# Editing a minibinder for phosphopantetheine adenylyltransferase

The target is phosphopantetheine adenylyltransferase from *Clavibacter michiganensis* subsp. *michiganensis*.

Target sequence: MQRIAVVPGSFDPVTLGHLDVIRRAARLYDELVVLVVHNPGKTPMLPLGERVALIERVIRDAGLPDTVRVDSWGAGLLVDYCRQVGATVLVKGVRSQLDVTYETPMALVNRDLADVETVLLLPDPAHAHVSSSLVRQVEALGGDVTPYVPAAVADALAVRRAG

Starting binder: SREQKEAVRADIRDAVARLGLVLARESGEERARAYIAEIEKLMELMPSMTADDLRGIDEALDTLFGVADQ

Predicted starting complex, target first:
């Protein structure tokens, strides 16, 4: 049986914390889908297509295997995507006990809806403070994001700023 | 800031409301109410959440279902 896992997120932008989780998950499953979830009712910093393209570059630059691929979803429940591609596992990185506290009810809902299990991975402590929200705040204030994101992301944000 | 926290709380409330409608359609109204009640209790039990904590919850809700029906 092929084990297919999904790593979902907004990835706005993808961070070193995200990359760490993706790399760890890639070793555990036969196929890994990094799934960019988009919400048309919200205005992201980066357009959906740019987020997808950046993750693809990051995966290539990191030397991750061809079993890691990127996709996007906005057509319903996350578990509907899982059914569509035959994934039975969602992977989420957790950085704190608070993360576990709010991920637990979400994981139980997904199990009830579609028999999809959620696996919580612990990223390297060096990335415990990194989030897309932090990156967006630093970028908005004109700060240096290079400690928090892969090089391709830092380059893309610098180009965007220059206009 | 307090405005930022209020904006994130509004987003969370909207996402929870949408989740409730989807769950009622998929699993029935009674089961939907039970799940929503658990999520609401979680948020009521953490009254000192920072803005970053609230954003984490919002992101988790966004990845629960990828589309907010318009």
């Amino acid at each position: 049986m092929q084990r297919i896992a999904v790593v979902p997120g907004s990835f706005d932008p993808v961070t070193l914390g995200h990359l760490d989780v993706i790399r760890r998950a890639a070793r555990l499953y036969d196929e890994l889908v990094v799934l960019v979830v988009h919400n048309p009712g919200k205005t992201p910093m980066l357009p959906l297509g740019e987020r997808v393209a950046l993750i693809e570059r990051v995966i290539r630059d990191a030397g991750l295997p061809d079993t890691v691929r990127v996709d996007s979803w906005g057509a319903g429940l996350l578990v509907d995507y899982c059914r569509q591609v035959g994934a039975t596992v969602l992977v989420k990185g957790v950085r704190s006990q608070l993360d576990v506290t709010y991920e637990t009810p979400m994981a139980l809902v997904n199990r009830d809806l579609a028999d999809v299990e959620t696996v919580l991975l612990l990223p390297d402590p060096a990335h415990a403070h990194v989030s897309s929200s932090l990156v967006r705040q630093v970028e908005a204030l004109g700060g240096d994001v290079t400690p928090y994101v892969p090089a391709a992301v830092a380059d893309a944000l610098a180009v965007r700023r220059a206009g | 800031s307090r405005e930022q926290k209020e904006a994130v709380r509004a987003d969370i409330r909207d996402a929870v409301a949408r989740l409730g409608l989807v769950l009622a359609r998929e699993s029935g109204e009674e089961r939907a109410r039970a799940y929503i009640a658990e999520i609401e209790k979680l948020m009521e039990l953490m009254p000192s959440m920072t803005a970053d904590d609230l954003r984490g919850i919002d992101e988790a809700l966004d990845t629960l279902f990828g589309v907010a029906d318009q």

Every structure and outcome here comes from a computational prediction, and none has been measured.

## Around the target's helical face

The first step is S27L, in the binder's first helix, where Ser27 only grazes the target's Leu113. Predicted affinity rises sharply, and this design becomes the baseline for further edits. Leu27 rests against the target's Asp112 and Leu113, probably covering nonpolar surface that the small, polar serine leaves exposed.

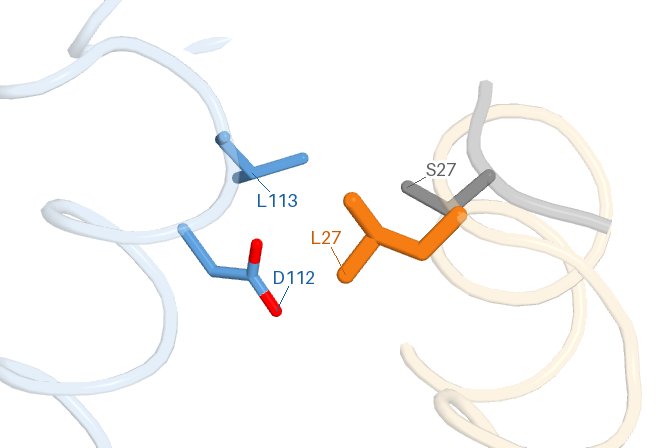
S27L, with the old side chain in gray, the new one in orange, and target residues Asp112 and Leu113 in blue. Only one of the repeated predictions is pictured each time, with dashes for its possible hydrogen bonds; the text follows the consensus of the predictions, so the two can differ.

In the third helix, A60V enlarges an alanine lying against the target's Tyr102 and Met106. The variant ranks about level, so alanine stays. Valine keeps Met106 and trades Tyr102 for Glu103, which suggests that the added bulk merely redistributes the packing.

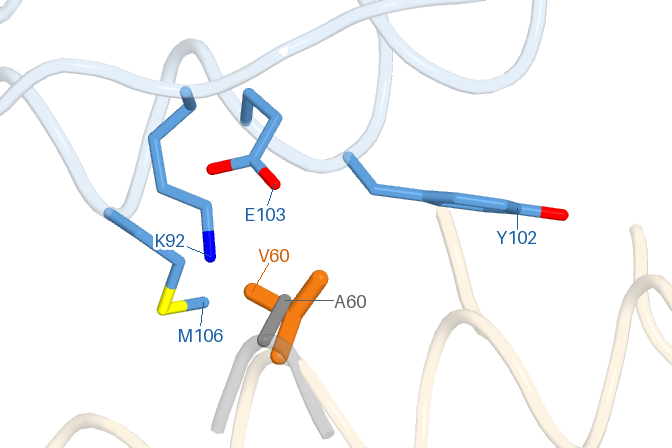
A60V among target residues Lys92, Tyr102, Glu103 and Met106.

## Charged surfaces and the Leu98 patch

The next step combines R55L and E59Y in the third helix. Arg55 sits near the target's like-charged Arg136, while Glu59 hydrogen-bonds to its Ser10. The pair ranks lower and is dropped. Leu55 hardly reaches the target's Ser133, while Tyr59 lies against its Gly9 and Ser10 and hydrogen-bonds to the backbone of Pro8 and Gly9. Either edit could be responsible.

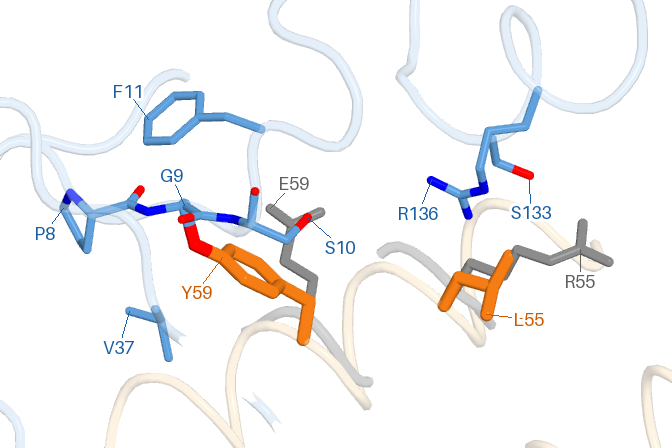
R55L and E59Y near target residues Pro8, Gly9, Ser10, Ser133 and Arg136.

R31G removes a second-helix side chain that forms a salt bridge with the target's Asp112. This is predicted to diminish binding, and arginine is retained. Glycine makes no lasting contact with the target. The cost may reflect both the missing charge pair and glycine's tendency to loosen helices.

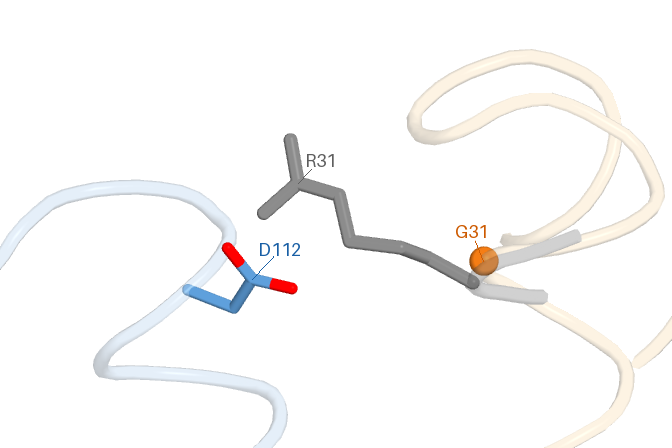
R31G opposite the target's Asp112.

Back in the third helix, D53M replaces an aspartate touching the target's Leu98. Predicted affinity falls steeply, and the baseline stands. Met53 still meets Leu98, and its backbone hydrogen-bonds to the target's Tyr102. Meanwhile, the binder's Glu59 leaves the target's Ser10 for Lys92 and Arg95, hinting that the helix sits differently.

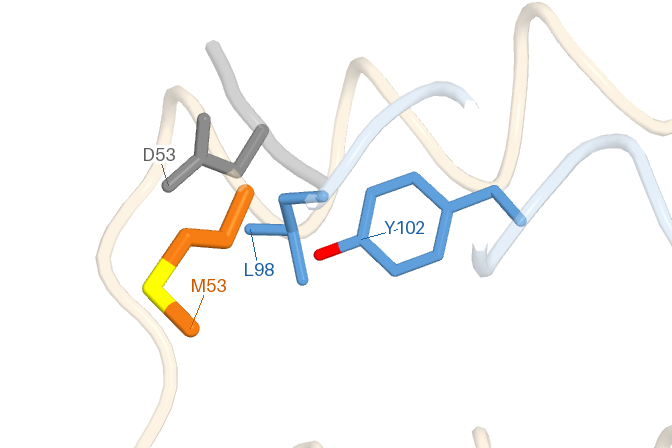
D53M beside target residues Leu98 and Tyr102.

D53Q and R55E together change that same Leu98 contact and the arginine near the target's Arg136. The combination is predicted to boost binding, and both edits carry forward. Gln53 stays on Leu98, while Glu55 touches the target's Ser133 and forms a salt bridge with Arg136. Turning repulsion into attraction is a plausible reason, though this step cannot divide the credit.

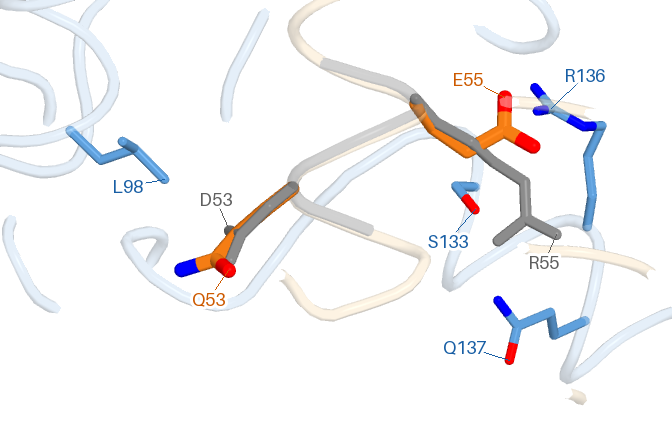
D53Q and R55E with target residues Leu98, Ser133 and Arg136.

I57F puts an aromatic ring where the binder's isoleucine leans on the target's Tyr102. Predicted affinity hardly moves, and isoleucine remains. Phenylalanine meets the same tyrosine, so the smaller hydrophobic side chain appears sufficient.

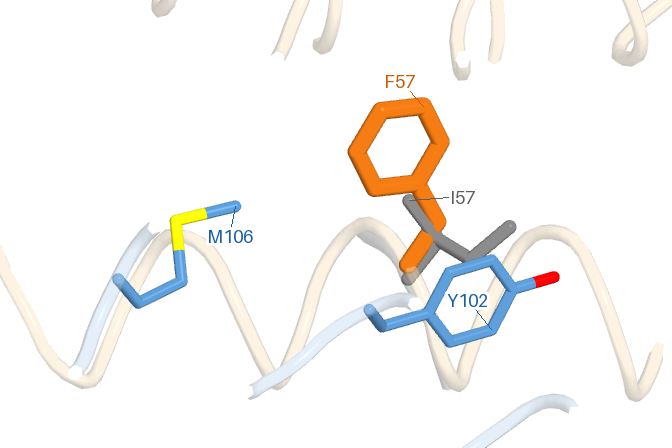
I57F near target residues Tyr102 and Met106.

Q53N shortens the binder's side chain on the target's Leu98 by one carbon. It ranks far lower and is discarded. Asn53 still touches Leu98, but the binder's Asp52 loses its salt bridge to the target's Arg95, and Glu59 lets go of the target's Ser10. The effect may spread along the helix.

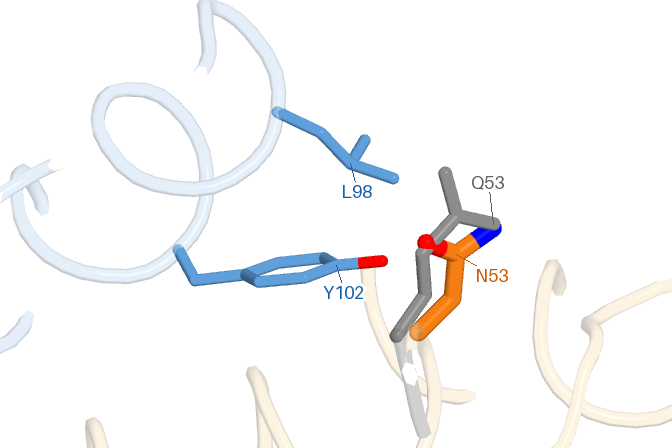
Q53N beside target residues Leu98 and Tyr102.

Q53Y places a large ring at the same Leu98 contact. The edit is predicted to be severely damaging, so glutamine stays. Tyr53 reaches Leu98, yet the binder again loses its links to the target's Arg95 and Ser10 backbone. Every residue tried here touches Leu98, so that contact alone cannot explain the preference.

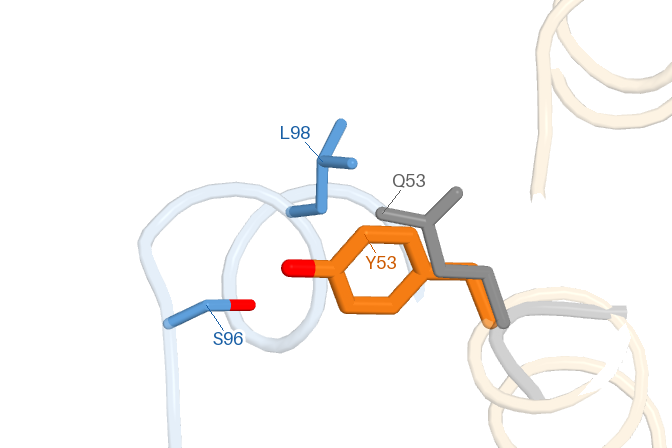
Q53Y with target residues Ser96 and Leu98.

E59D shortens the binder's acid that hydrogen-bonds to the target's Ser10. The change is predicted to be tolerated, but is not adopted. Asp59 only brushes Ser10. Those hydrogen bonds therefore look dispensable, and their loss is unlikely to account by itself for the results at binder position 53.

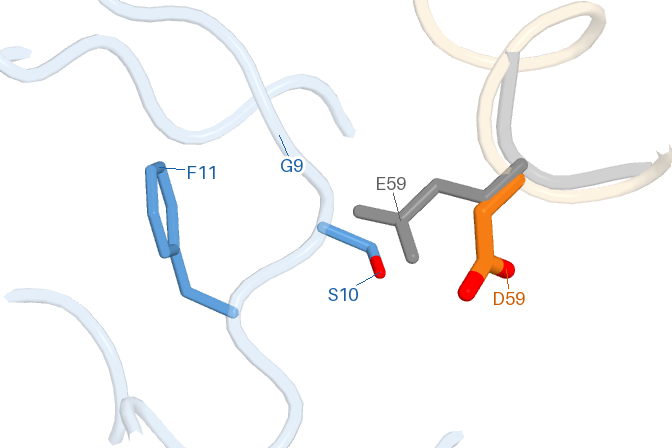
E59D next to target residues Gly9, Ser10 and Phe11.

## The surface around Val109

Y35H changes a second-helix tyrosine that lies across the target's Leu108, Val109 and Asp112 and hydrogen-bonds to the aspartate. The design ranks higher and becomes the baseline. His35 preserves all of these interactions with a smaller polar ring, so the contacts leave the gain unexplained.

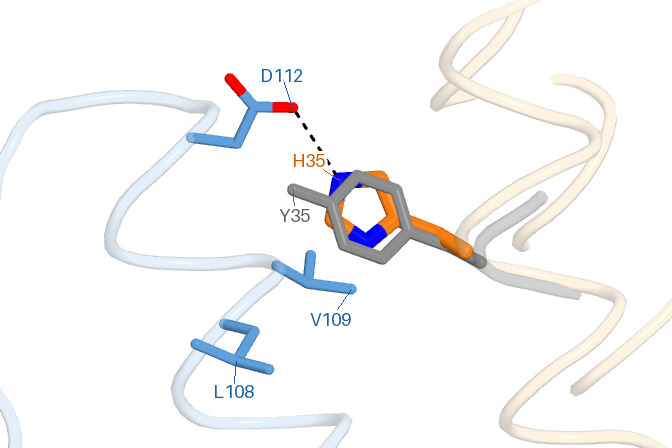
Y35H against target residues Leu108, Val109 and Asp112.

Late in the third helix, L64I alters a leucine that touches the target's Met106 and shares a backbone hydrogen bond with its Leu78. The ranking is essentially unchanged, and leucine is kept. Ile64 holds both interactions and adds the target's Val109, perhaps offset by the binder's Thr63 slipping off target residues Gly9 and Val37.

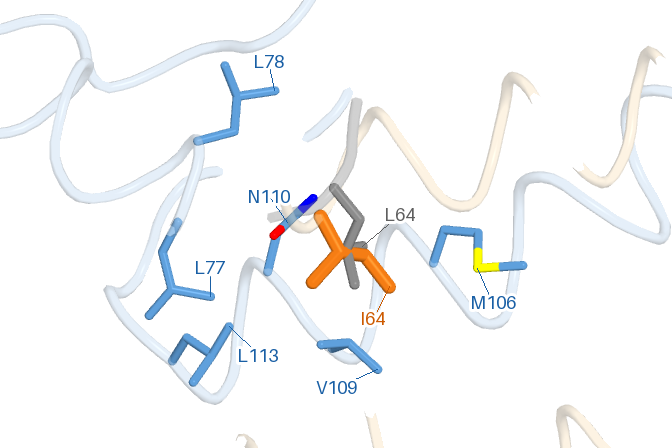
L64I among target residues Leu78, Met106 and Val109.

L23M and E26R both fall in the first helix, where Leu23 contacts the target's Val109 and Leu113, and Glu26 its Leu77 and Leu113. Predicted binding holds steady, and neither edit is kept. Met23 loses Leu113, while Arg26 retains its neighbors and adds a salt bridge to the target's Asp80. The effects may cancel, or both may be small.

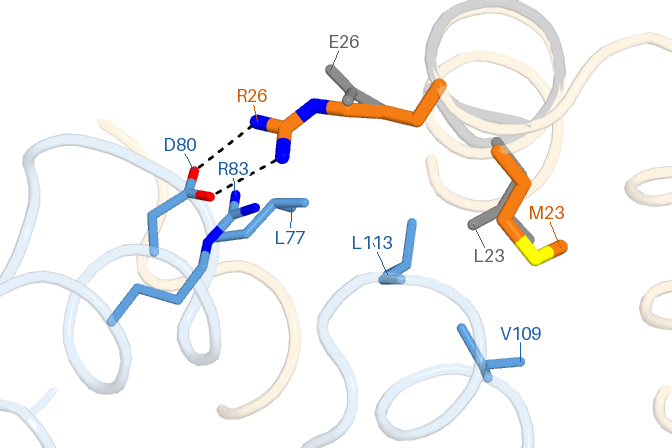
L23M and E26R with target residues Leu77, Asp80, Val109 and Leu113.

## The loops around Lys42 and Gly76

D58E lengthens the third-helix acid paired with the target's Lys42. It ranks alongside the baseline, which stays in place. Glu58 makes the same salt bridge, presumably because the flexible lysine accommodates either length.

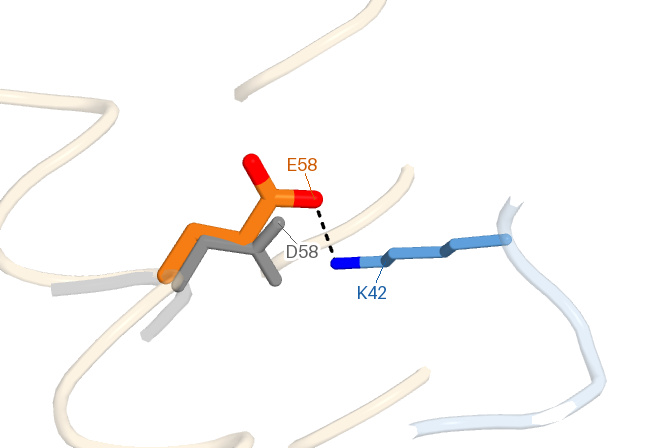
D58E facing the target's Lys42.

At the end of that helix, F65L replaces a ring resting on the target's Leu77. The edit is predicted to be advantageous and joins the baseline. Leu65 itself only skims the target's Gly76 and Leu77, but binder residues Val22, Leu64 and Ala68 gain contacts with Leu77, Asn110 and Gly76, respectively. A smaller side chain may let its neighbors settle closer.

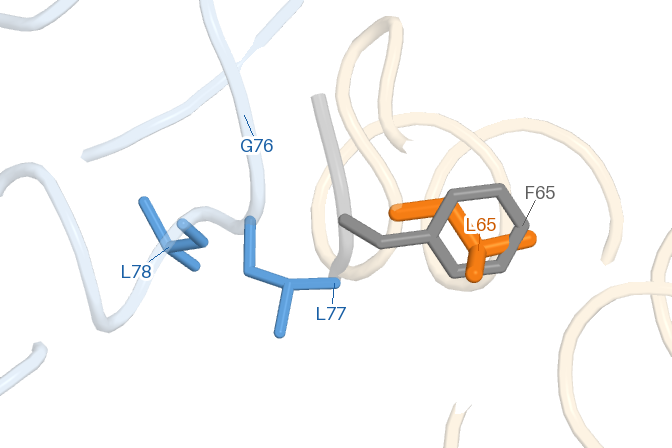
F65L beside target residues Gly76, Leu77 and Leu78.

D58P swaps the aspartate paired with the target's Lys42 for proline. Predicted affinity falls a long way, and the edit is rejected. Pro58 has no stable target contact, and the binder's salt bridges to the target's Arg95 and Arg136 also disappear. Proline lacks a backbone amide hydrogen, so it probably distorts the helix as well as removing the charge.

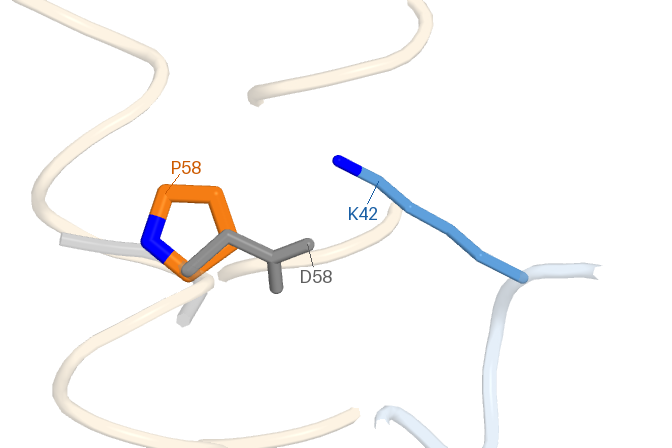
D58P opposite the target's Lys42.

L42V and V67G trim a second-helix leucine touching the target's Tyr102 and a valine in the binder's tail touching the target's Gly74. Predicted affinity rises, and both are kept. Val42 meets Thr101 as well as Tyr102, while Gly67 makes only glancing contacts. The binder's Gly66 gains a backbone hydrogen bond to the target's Gly76, and its Gln70 reaches the target's Pro40. Snugger helix packing, a more pliable tail or both could be responsible.

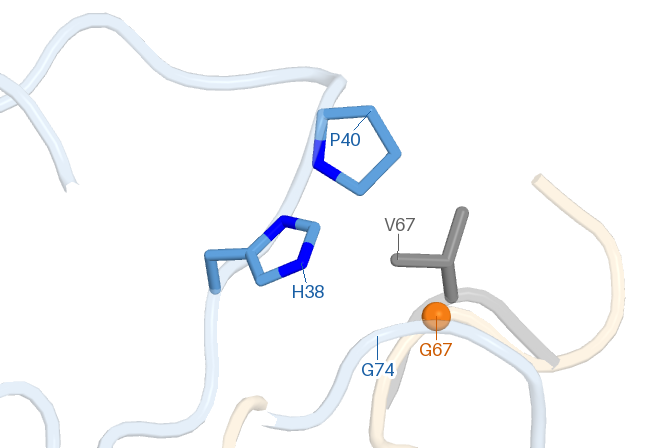
V67G near target residues His38, Pro40 and Gly74.

## The whole interface

The best design overall carries S27L, Y35H, L42V, D53Q, R55E, F65L and V67G. It ranks far above the start, and its interface is predicted with confidence.

Final binder: SREQKEAVRADIRDAVARLGLVLARELGEERARAHIAEIEKVMELMPSMTADQLEGIDEALDTLLGGADQ

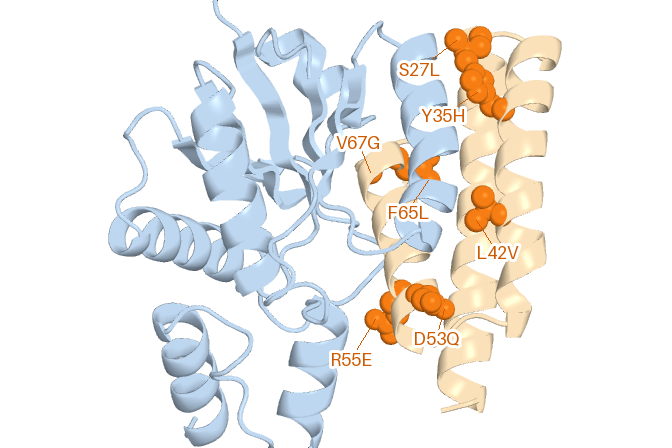
The final complex, with the target in pale blue, the binder in pale orange and side chains that differ from the start as orange spheres.

The predictions favor a binder that covers the target's helical face, from Thr101 to Leu113, with moderately sized nonpolar side chains. Leucine at binder position 27 is the clearest case, with further packing from positions 23, 39, 42, 57, 60, 61 and 64. Extra bulk at 57 or 60 brings no evident benefit. Histidine is preferred to tyrosine at 35, and leucine to phenylalanine at 65.

Around that core, they favor complementary charges: arginine at binder position 31 for the target's Asp112, either acid at 58 for its Lys42, and glutamate at 55 for its Arg136, accompanied by glutamine at 53. They disfavor methionine, asparagine or tyrosine at 53, the combination of Leu55 and Tyr59, and trading a salt bridge for a helix-weakening residue, as with glycine at 31 or proline at 58.